# A minibinder against a MarR-type helix-turn-helix protein

The target is a MarR-type helix-turn-helix domain-containing protein from Alphaproteobacteria, and the sequence used here may be just one domain of it. Its binding site is mostly helical, with one patch near the C terminus and another earlier in the chain.

Target sequence: MEKARLRTSPEEALDAQIGYNLRRASSLALNDFAVEMGDAALRPVTYGMLALIDEKPGIRAAELCRLLGMKSANMAPLLAELDERGLVERDDHAGDKRVQMLALTPAAKEAMPGWRQQVRRHEDRFLHRLTKKERATLLRLLRLIWTDED

The binder is a 92-residue minibinder that meets this site mainly through its first two helices.

Starting binder sequence: GKRRVFRDHVRALKRPLVKVDQSDLSEEIKNRAMDLYMKLRKAFRNADDPGGEENFYKAAEEFMTSVYKIADEETKKELRRIKRDFERKLRQ

Here is the predicted structure of the unmutated complex.
């Protein structure tokens, strides 16, 4: 009797779907990131660009697109924004502007540790209901989903 | 070139990683295997840097050795095949 009523509403059925819950969790994370990083005027994508450039100075824009899973057309205005803000610089190796290598400006390099700490606080805050062990499992499962099998 | 061989090797090693994840091994062992796989992916991305090829070989061997130790027999057979294929392609 009572078992027959477990799936009585569409909202309950939707709420059991992993994809729906990923969207809800992502929205919460994005909102928290926006509050945390508002003083730096960084979004997850622009922070990600800066972090990857910091990890590999001289990275080319094409490689950055591939690592972030985005198209070059979407990358170009973001790079222009970071350039205008004095956070990235372009190196015309051999004078060819089509082969531009990216590096952080001294100002961005100096700021990078503080931004990483802000992101760490952001993650601790929106994941506060999860234990350290549960966070490690979540990270592993997410990586399993998105890393390329082909 | 070597970059294609490296890419194929990284792709091939995903399957043993999935087998480890589907097993009844501890969460710590599964997390370690994934961390080693992510380290290997980073080594592939950086394979063209100075010392990058040597770093790739080291990361690949670390993944192979660690996963082989904890894999079931079916997965061990697959790892041996993947390793032989990698070594063969490198000699060509």
């Amino acid at each position: 009797m009572e078992k027959a009523r477990l799936r009585t509403s569409p909202e309950e059925a939707l709420d059991a779907q992993i994809g729906y819950n990923l969207r809800r969790a992502s929205s919460l994370a994005l909102n928290d990131f926006a509050v945390e990083m508002g003083d730096a005027a960084l979004r997850p994508v622009t922070y990600g660009m800066l972090a990857l450039i910091d990890e590999k100075p001289g990275i080319r824009a094409a490689e950055l697109c591939r690592l972030l899973g985005m198209k070059s057309a979407n990358m170009a205005p973001l790079l222009a924004e970071l350039d205008e803000r004095g956070l990235v610089e372009r190196d015309d190796h051999a004078g060819d502007k089509r082969v531009q290598m990216l590096a952080l400006t001294p100002a961005a390099k100096e700021a990078m540790p503080g931004w990483r700490q802000q992101v760490r606080r952001h993650e601790d805050r929106f994941l506060h209901r999860l234990t350290k062990k549960e966070r490690a499992t979540l990270l592993r499962l997410l990586r399993l989903i998105w890393t390329d099998e082909d | 070139g070597k970059r294609r061989v490296f890419r194929d090797h990284v792709r091939a090693l995903k399957r043993p990683l999935v087998k480890v994840d589907q097993s009844d091994l501890s969460e710590e062992i599964k997390n370690r295997a994934m961390d080693l796989y992510m380290k290997l992916r980073k080594a592939f991305r950086n394979a063209d840097d100075p010392g990058g090829e040597e770093n790739f070989y080291k990361a690949a061997e670390e993944f192979m050795t660690s996963v082989y130790k904890i894999a079931d027999e079916e997965t061990k057979k697959e790892l041996r095949r993947i390793k032989r294929d990698f070594e063969r392609k490198l000699r060509q």

The target's C-terminal patch runs from about Ala136 to Asp150 and places two arginines, Arg140 and Arg143, beside the hydrophobic Leu144 and Trp146. The other patch includes Lys56, Glu63, Arg66 and Leu67.

All structures and binding effects here are computed rather than measured, so they may be mistaken. Each variant carries one edit and is compared with the baseline, meaning the best design so far.

## The edges of the site, at target Asp150 and Leu67

Introducing R11Y is predicted to lower binding to the target sharply. In the starting design, binder Arg11 on helix 1 lies against target Asp150 and hydrogen-bonds to its backbone. Tyrosine only grazes that residue, and binder Lys14 also loses its hydrogen bond to the backbone of target Thr147. A flexible, positive side chain plausibly suits this acidic end of the target better than a neutral ring. The starting design remains the baseline.

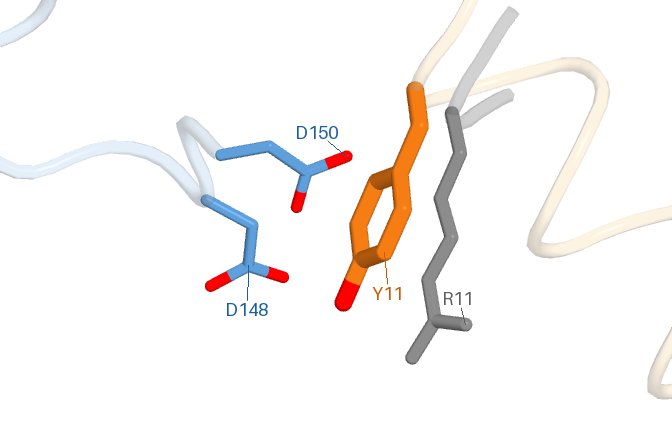
R11Y near target Asp148 and Asp150, with the old side chain in gray, the new one in orange and target residues in blue. The close-ups each come from a single predicted structure, whose polar contacts are dashed; only those that persist from model to model count as bonds in the text.

If R45F were made, binding would probably be improved, according to the prediction. Binder Arg45 on helix 2 rests against target Leu67. Phenylalanine keeps that contact and adds a backbone hydrogen bond to target Lys56, while binder Arg41 gains contact with target Trp146. A nonpolar residue may be a better neighbor for leucine, and it removes a positive charge from a patch that already has several. R45F is carried forward.

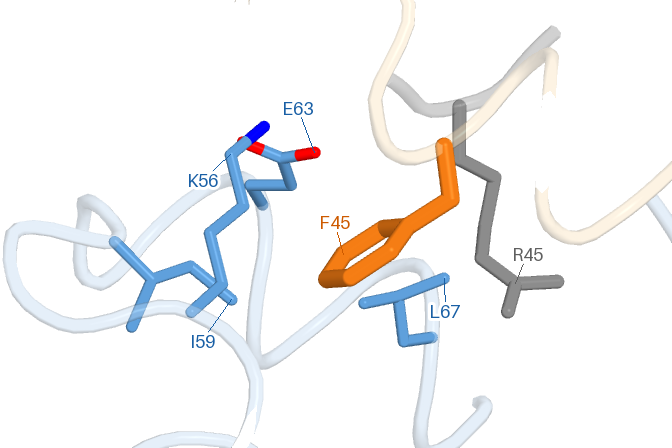
R45F with target Lys56, Ile59, Glu63 and Leu67.

The R11Q variant is scored against this new baseline, and its predicted binding is judged worse. Glutamine gives up the hydrogen bond from binder Arg11 to the backbone of target Asp150 and finds no lasting contact of its own. The backbone bond from binder Phe45 to target Lys56 also disappears. Like tyrosine, glutamine can donate a hydrogen bond, so the missing property may be arginine's charge or reach. Arg11 stays.

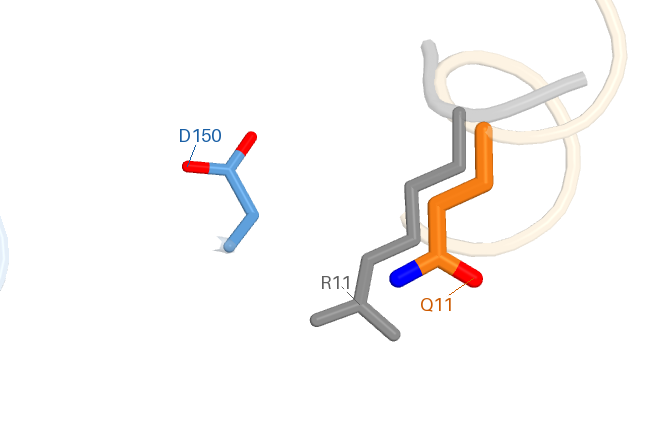
R11Q beside target Asp150.

## Along the target's C-terminal helix

The binder with N31Y is a weaker predicted hit than the baseline. Binder Asn31 on helix 2 hydrogen-bonds to target Arg140, whereas tyrosine leans on target Ala136. One helical turn away, the salt bridge between binder Asp35 and target Arg143 is lost. Contact between a ring and a small alanine seems a poor exchange for polar interactions with both arginines, and the edit is dropped.

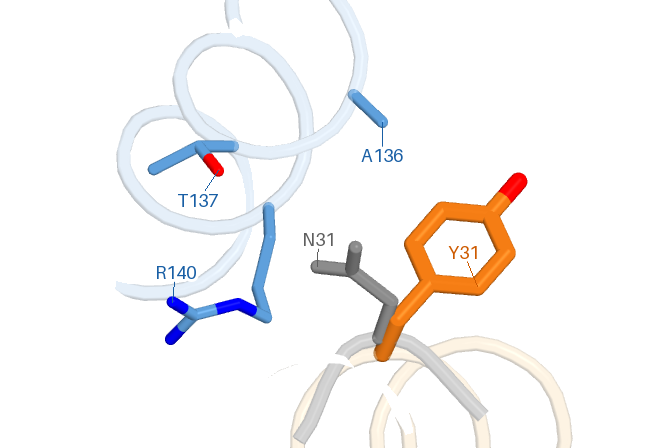
N31Y with target Ala136, Thr137 and Arg140.

Introducing M38Q is expected to lower binding a great deal. Binder Met38 on helix 2 nestles among target Arg143, Trp146 and Thr147. With glutamine there, the binder cannot be placed reliably, so there are no new contacts to read. The two side chains are similar in length, which suggests that the trouble lies in putting a polar amide on a surface suited to a nonpolar thioether. Met38 is retained.

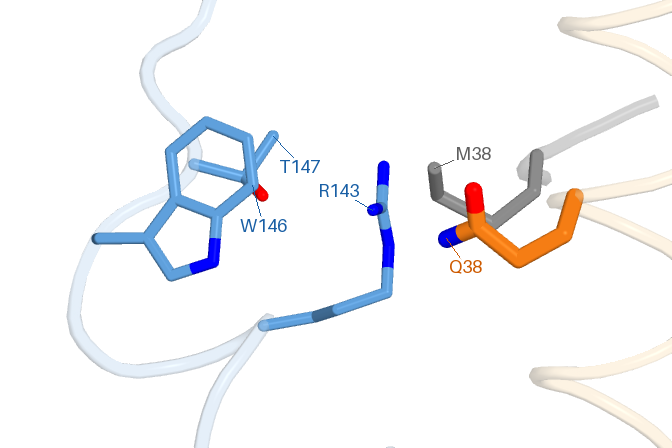
M38Q with target Arg143, Trp146 and Thr147.

If D21N were made, modelled binding would probably be improved. Binder Asp21 on helix 1 forms a salt bridge with target Arg140 and touches target Leu144. Asparagine keeps both partners, now meeting Arg140 through a hydrogen bond. Binder Leu17 also settles against Leu144, and binder Arg11 gains a salt bridge with target Asp150. Less favorably, binder Asp49 approaches the similarly charged target Glu63, and binder Phe45 loses its backbone bond to target Lys56.

A neutral amide may be easier to bury beside a leucine, especially as binder Glu27 already offers Arg140 a negative charge. D21N joins R45F in the baseline.

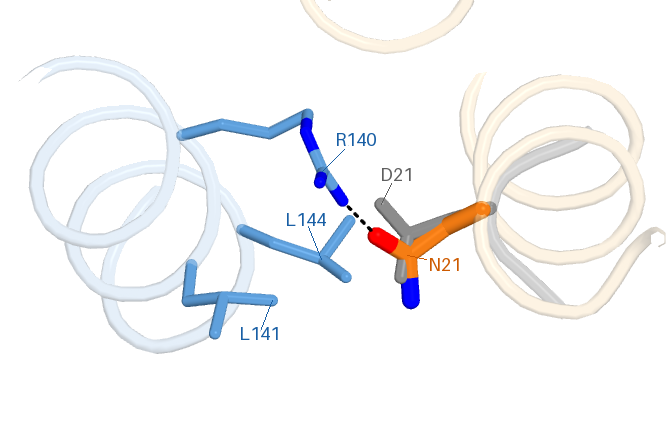
D21N with target Arg140, Leu141 and Leu144.

Scored against the baseline, the K30D variant is judged far worse in computed binding. Binder Lys30 on helix 2 lies along target Arg140 despite their like charges. Aspartate might look like a natural partner for arginine, yet the variant yields no dependable bound arrangement. It lacks lysine's long hydrocarbon stretch and adds an acid one turn from binder Glu27, either of which could be costly. The baseline is unchanged.

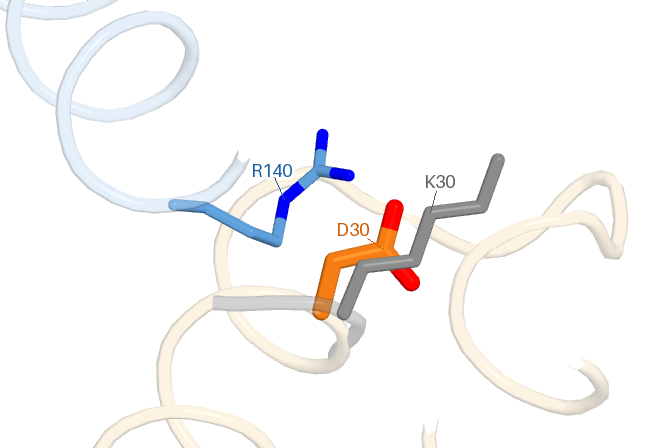
K30D near target Arg140, with the variant laid onto the earlier design's pose.

The binder with M38Y is a much weaker hit than the baseline in the prediction. Tyrosine still touches target Arg143 and hydrogen-bonds to target Thr147, but methionine's contact with target Trp146 is gone. Elsewhere, binder Arg3 gains a salt bridge with target Glu63, and binder Asn31 touches and hydrogen-bonds to target Thr137. Against those gains, binder Arg11 loses its salt bridge to Asp150, Lys14 its hydrogen bond to Thr147, and Leu17 its contact with Leu144.

Taken with M38Q, this suggests that the position needs a pliable, nonpolar side chain, and that new polar contacts do not compensate. The edit is not kept.

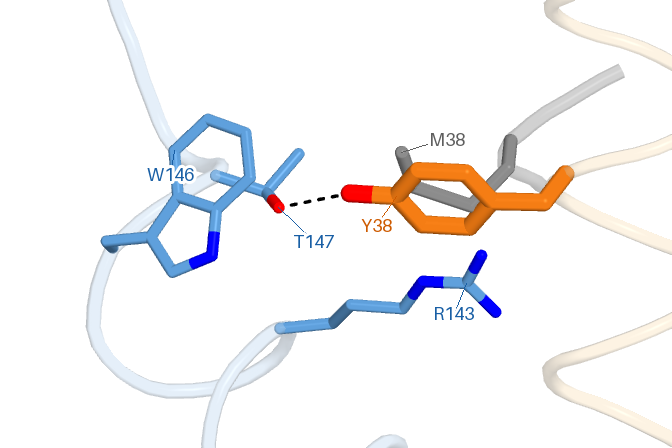
M38Y with target Arg143, Trp146 and Thr147.

Introducing R41M is predicted to lower binding severely. In this baseline, binder Arg41 on helix 2 lies across target Trp146 and Thr147 and forms a salt bridge with target Asp148. The methionine variant has no trustworthy placement on the target. Methionine mimics arginine's nonpolar stem, so the result points to the flat, charged guanidinium tip, which suits both aromatic and acidic neighbors. Arg41 stays.

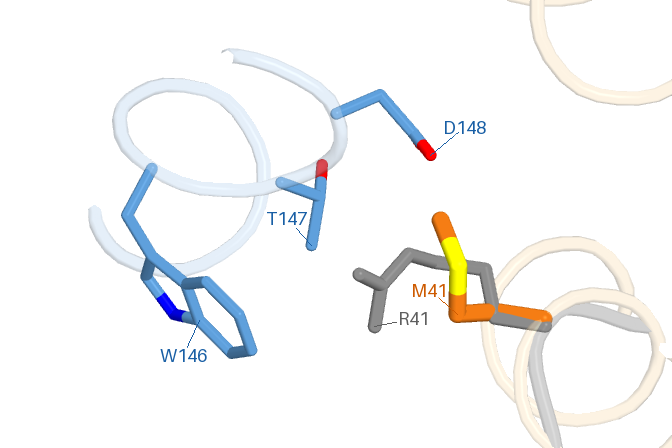
R41M laid onto the earlier design's pose, with target Trp146, Thr147 and Asp148.

## The patch around target Glu63 and Arg66

If R3A were made, predicted binding would probably be about the same. Binder Arg3 on helix 1 sits close to another positive charge, target Arg66, while alanine makes no regular contact. Binder Arg41 gains packing against target Asp148, binder Asp49 no longer crowds target Glu63, and the salt bridge from binder Arg11 to target Asp150 is lost. These shifts may cancel, or each may matter little. The baseline keeps Arg3.

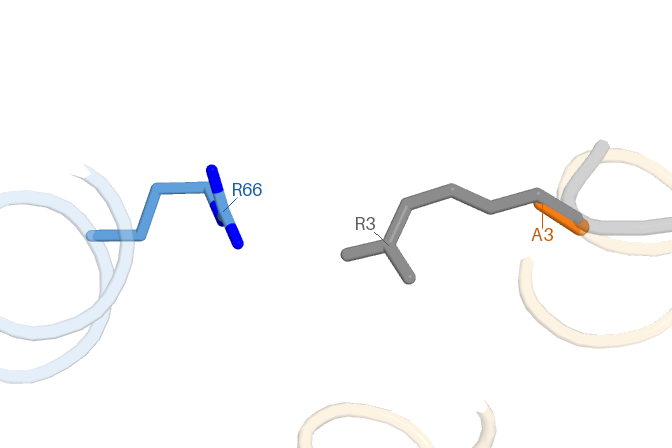
R3A beside target Arg66.

The N46L variant is scored against the baseline, and its modelled binding is judged better. Binder Asn46 on helix 2 hydrogen-bonds to target Lys56. Leucine instead fits against target Lys56 and Glu63, plausibly using the hydrocarbon portions of these charged side chains. Target Arg66 also gains contact with binder Arg3 and Phe45, including a hydrogen bond to the Phe45 backbone.

Binder Arg11 loses its salt bridge to target Asp150, but the broader packing on this patch appears to outweigh that. N46L is carried forward with D21N and R45F.

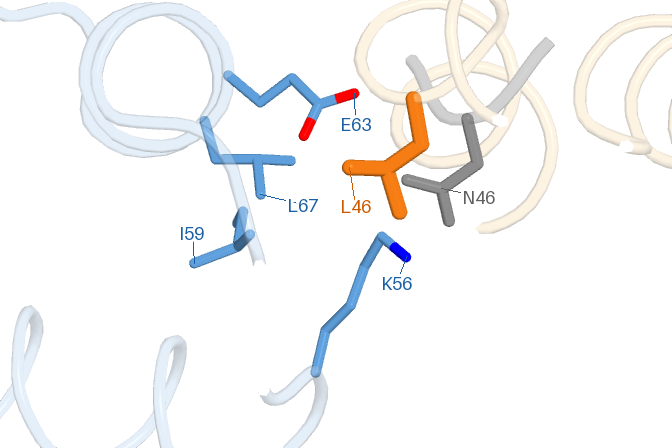
N46L with target Lys56, Ile59, Glu63 and Leu67.

## Helix 2 opposite target Arg140 and Trp146

The binder with K30F is a far weaker predicted hit than the baseline. Phenylalanine touches target Arg140, as binder Lys30 does, but the contact between binder Leu17 and target Leu144 is lost. A rigid ring may disturb the fit of the neighboring helix, although so small a change in contacts hardly accounts for so large a drop. The edit is set aside.

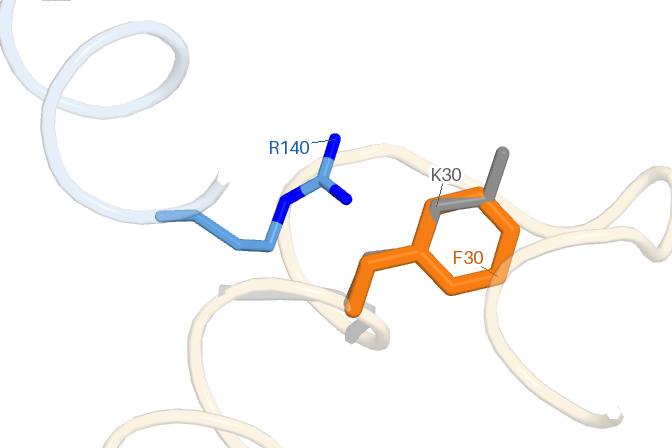
K30F beside target Arg140.

Introducing K30D again, now on the baseline containing N46L, is expected to lower binding steeply. Binder Lys30 rests on target Arg140 in the baseline, and the aspartate variant once more has no reliable docking. The added packing on the other patch evidently does not offset an acid here, so lysine remains.

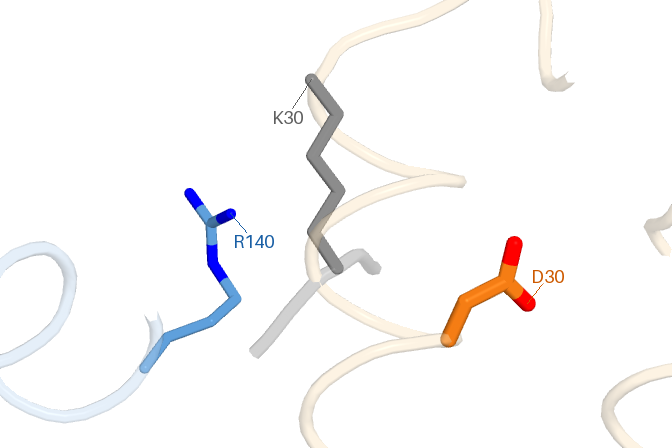
K30D and target Arg140, with the variant superimposed on the earlier design's pose.

If K30A were made, computed binding would probably be compromised. Alanine still touches target Arg140, so the contacts do not explain the loss. The penalty is smaller than for phenylalanine or aspartate. One reading of all three is that lysine contributes something through its length or charge, and that a ring or an acid adds a further cost. Binder Lys30 is kept.

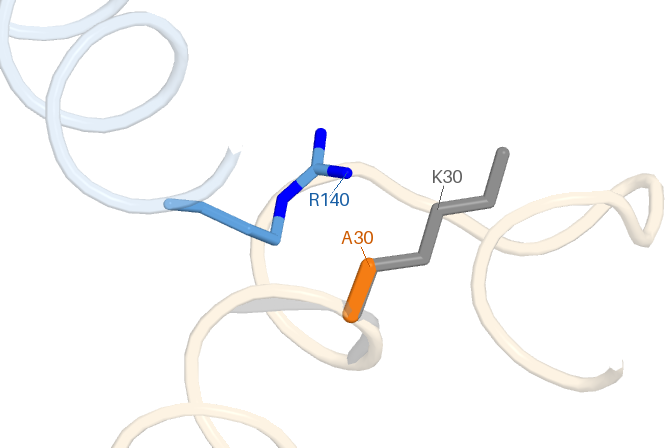
K30A beside target Arg140.

Set against the baseline, the E27Q variant is judged far worse in predicted binding. Binder Glu27 on helix 2 hydrogen-bonds to target Thr137 and forms a salt bridge with target Arg140. Glutamine holds neither partner, the binder shifts on the target, and binder Asn31 loses contact with target Ala136.

Because the side chain's shape hardly changes, charge is the likely cause. Unlike D21N, this acid-to-amide edit removes the binder's only remaining salt bridge to Arg140. Glu27 stays.

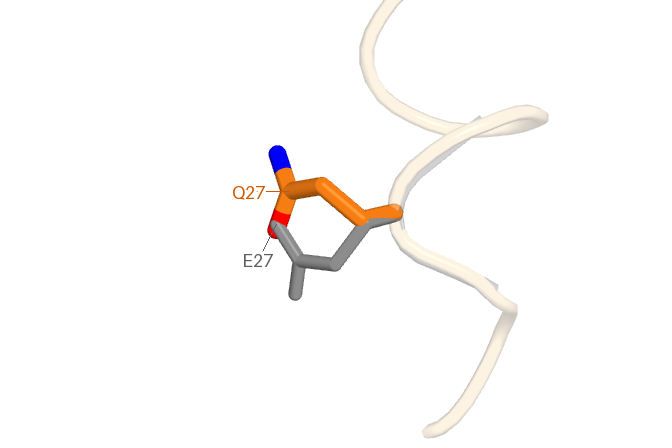
E27Q with the old binder laid onto the new pose, where no target residue is close enough to be drawn.

The binder with R41N is modelled as a much weaker hit than the baseline. Binder Arg41 spans target Trp146 and Thr147, while asparagine makes no persistent contact and is probably too short to reach them. Since neither a long nonpolar residue nor a short polar one substitutes, the position seems to need arginine's combination of reach and charge. The baseline stands.

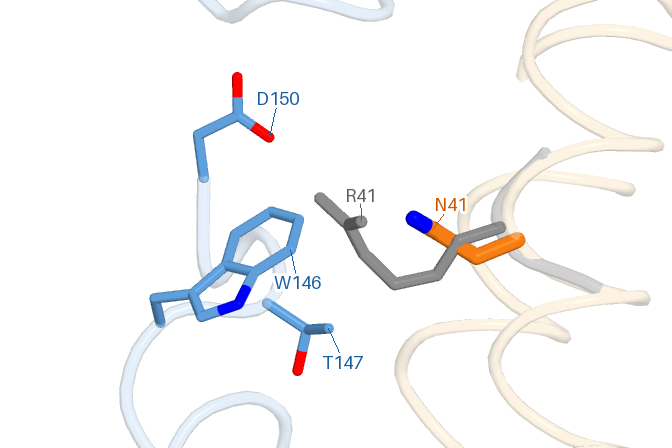
R41N with target Trp146, Thr147 and Asp150.

## Beside target Arg66 and Leu67

Introducing R3E is predicted to leave binding essentially intact. Binder Arg3 now touches target Arg66, with their positive charges close together. Glutamate removes that repulsion but forms no salt bridge or other stable contact. With arginine, alanine and glutamate faring alike, this position near the binder's N terminus appears to contribute little. The edit is not carried forward.

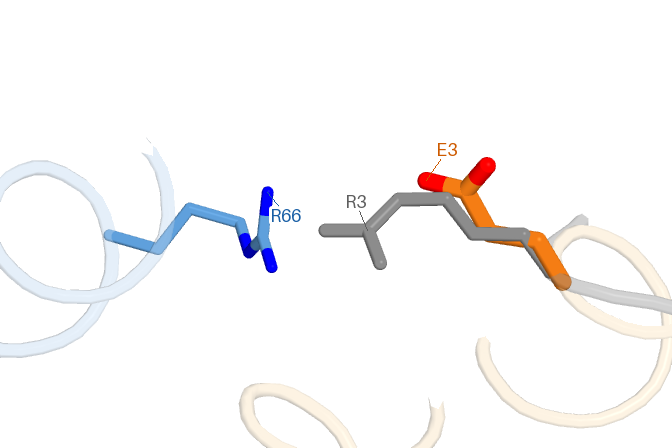
R3E beside target Arg66.

If F45A were made, modelled binding would probably be largely untouched. Binder Phe45 lies against target Arg66 and Leu67, and its backbone hydrogen-bonds to Arg66. Alanine keeps the hydrogen bond and the Leu67 contact, giving up only the packing on Arg66. The ring seems dispensable in this background, so the earlier gain from R45F may owe more to removing arginine than to adding an aromatic group. The baseline keeps Phe45.

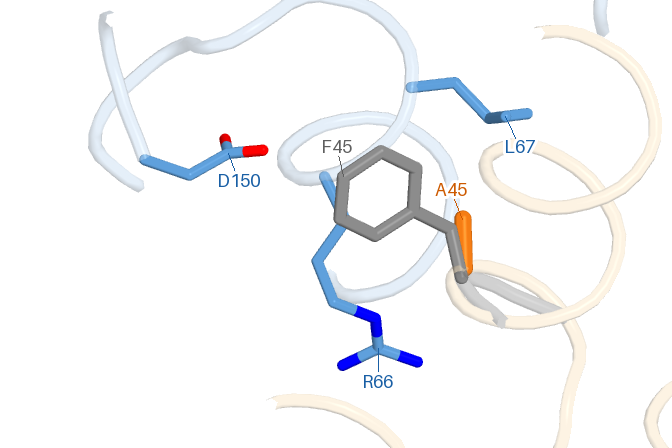
F45A with target Arg66, Leu67 and Asp150.

## The whole interface

The best design overall carries D21N, R45F and N46L. Its predicted binding is far better than that of the starting design, and its interface is modelled with confidence.

Final binder sequence: GKRRVFRDHVRALKRPLVKVNQSDLSEEIKNRAMDLYMKLRKAFFLADDPGGEENFYKAAEEFMTSVYKIADEETKKELRRIKRDFERKLRQ

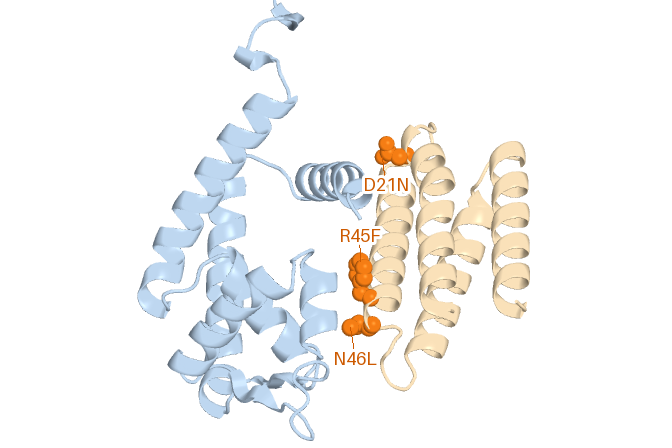
The whole final complex, with the target in pale blue, the binder in pale orange and the side chains changed by D21N, R45F and N46L as orange spheres.

The predictions favor a binder anchored on the target's C-terminal helix. Around target Arg140, they favor an acid at binder position 27, small neutral amides at 21 and 31, and lysine at 30. Against target Trp146 and Thr147, they favor flexible, nonpolar methionine at 38 and arginine at 41. Binder Lys14, Leu17, Met34 and Asp35 also contact this helix, though no variant edits them. Arginine is preferred to tyrosine or glutamine at 11, even though it is not among the final design's contacts.

On the other patch, the predictions favor leucine at binder position 46 and a nonpolar residue at 45, where alanine serves about as well as phenylalanine. Untested salt bridges surround these positions, linking binder Lys42 to target Glu55, binder Asp48 to target Arg66, and binder Asp49 to target Lys56 and Arg60. Binder position 3 tolerates either charge or none.

The changes to avoid, as predicted, are aromatic rings at binder positions 11, 30, 31 and 38, a polar amide at 38, an acid or alanine at 30, and loss of the charged side chain at 27 or 41.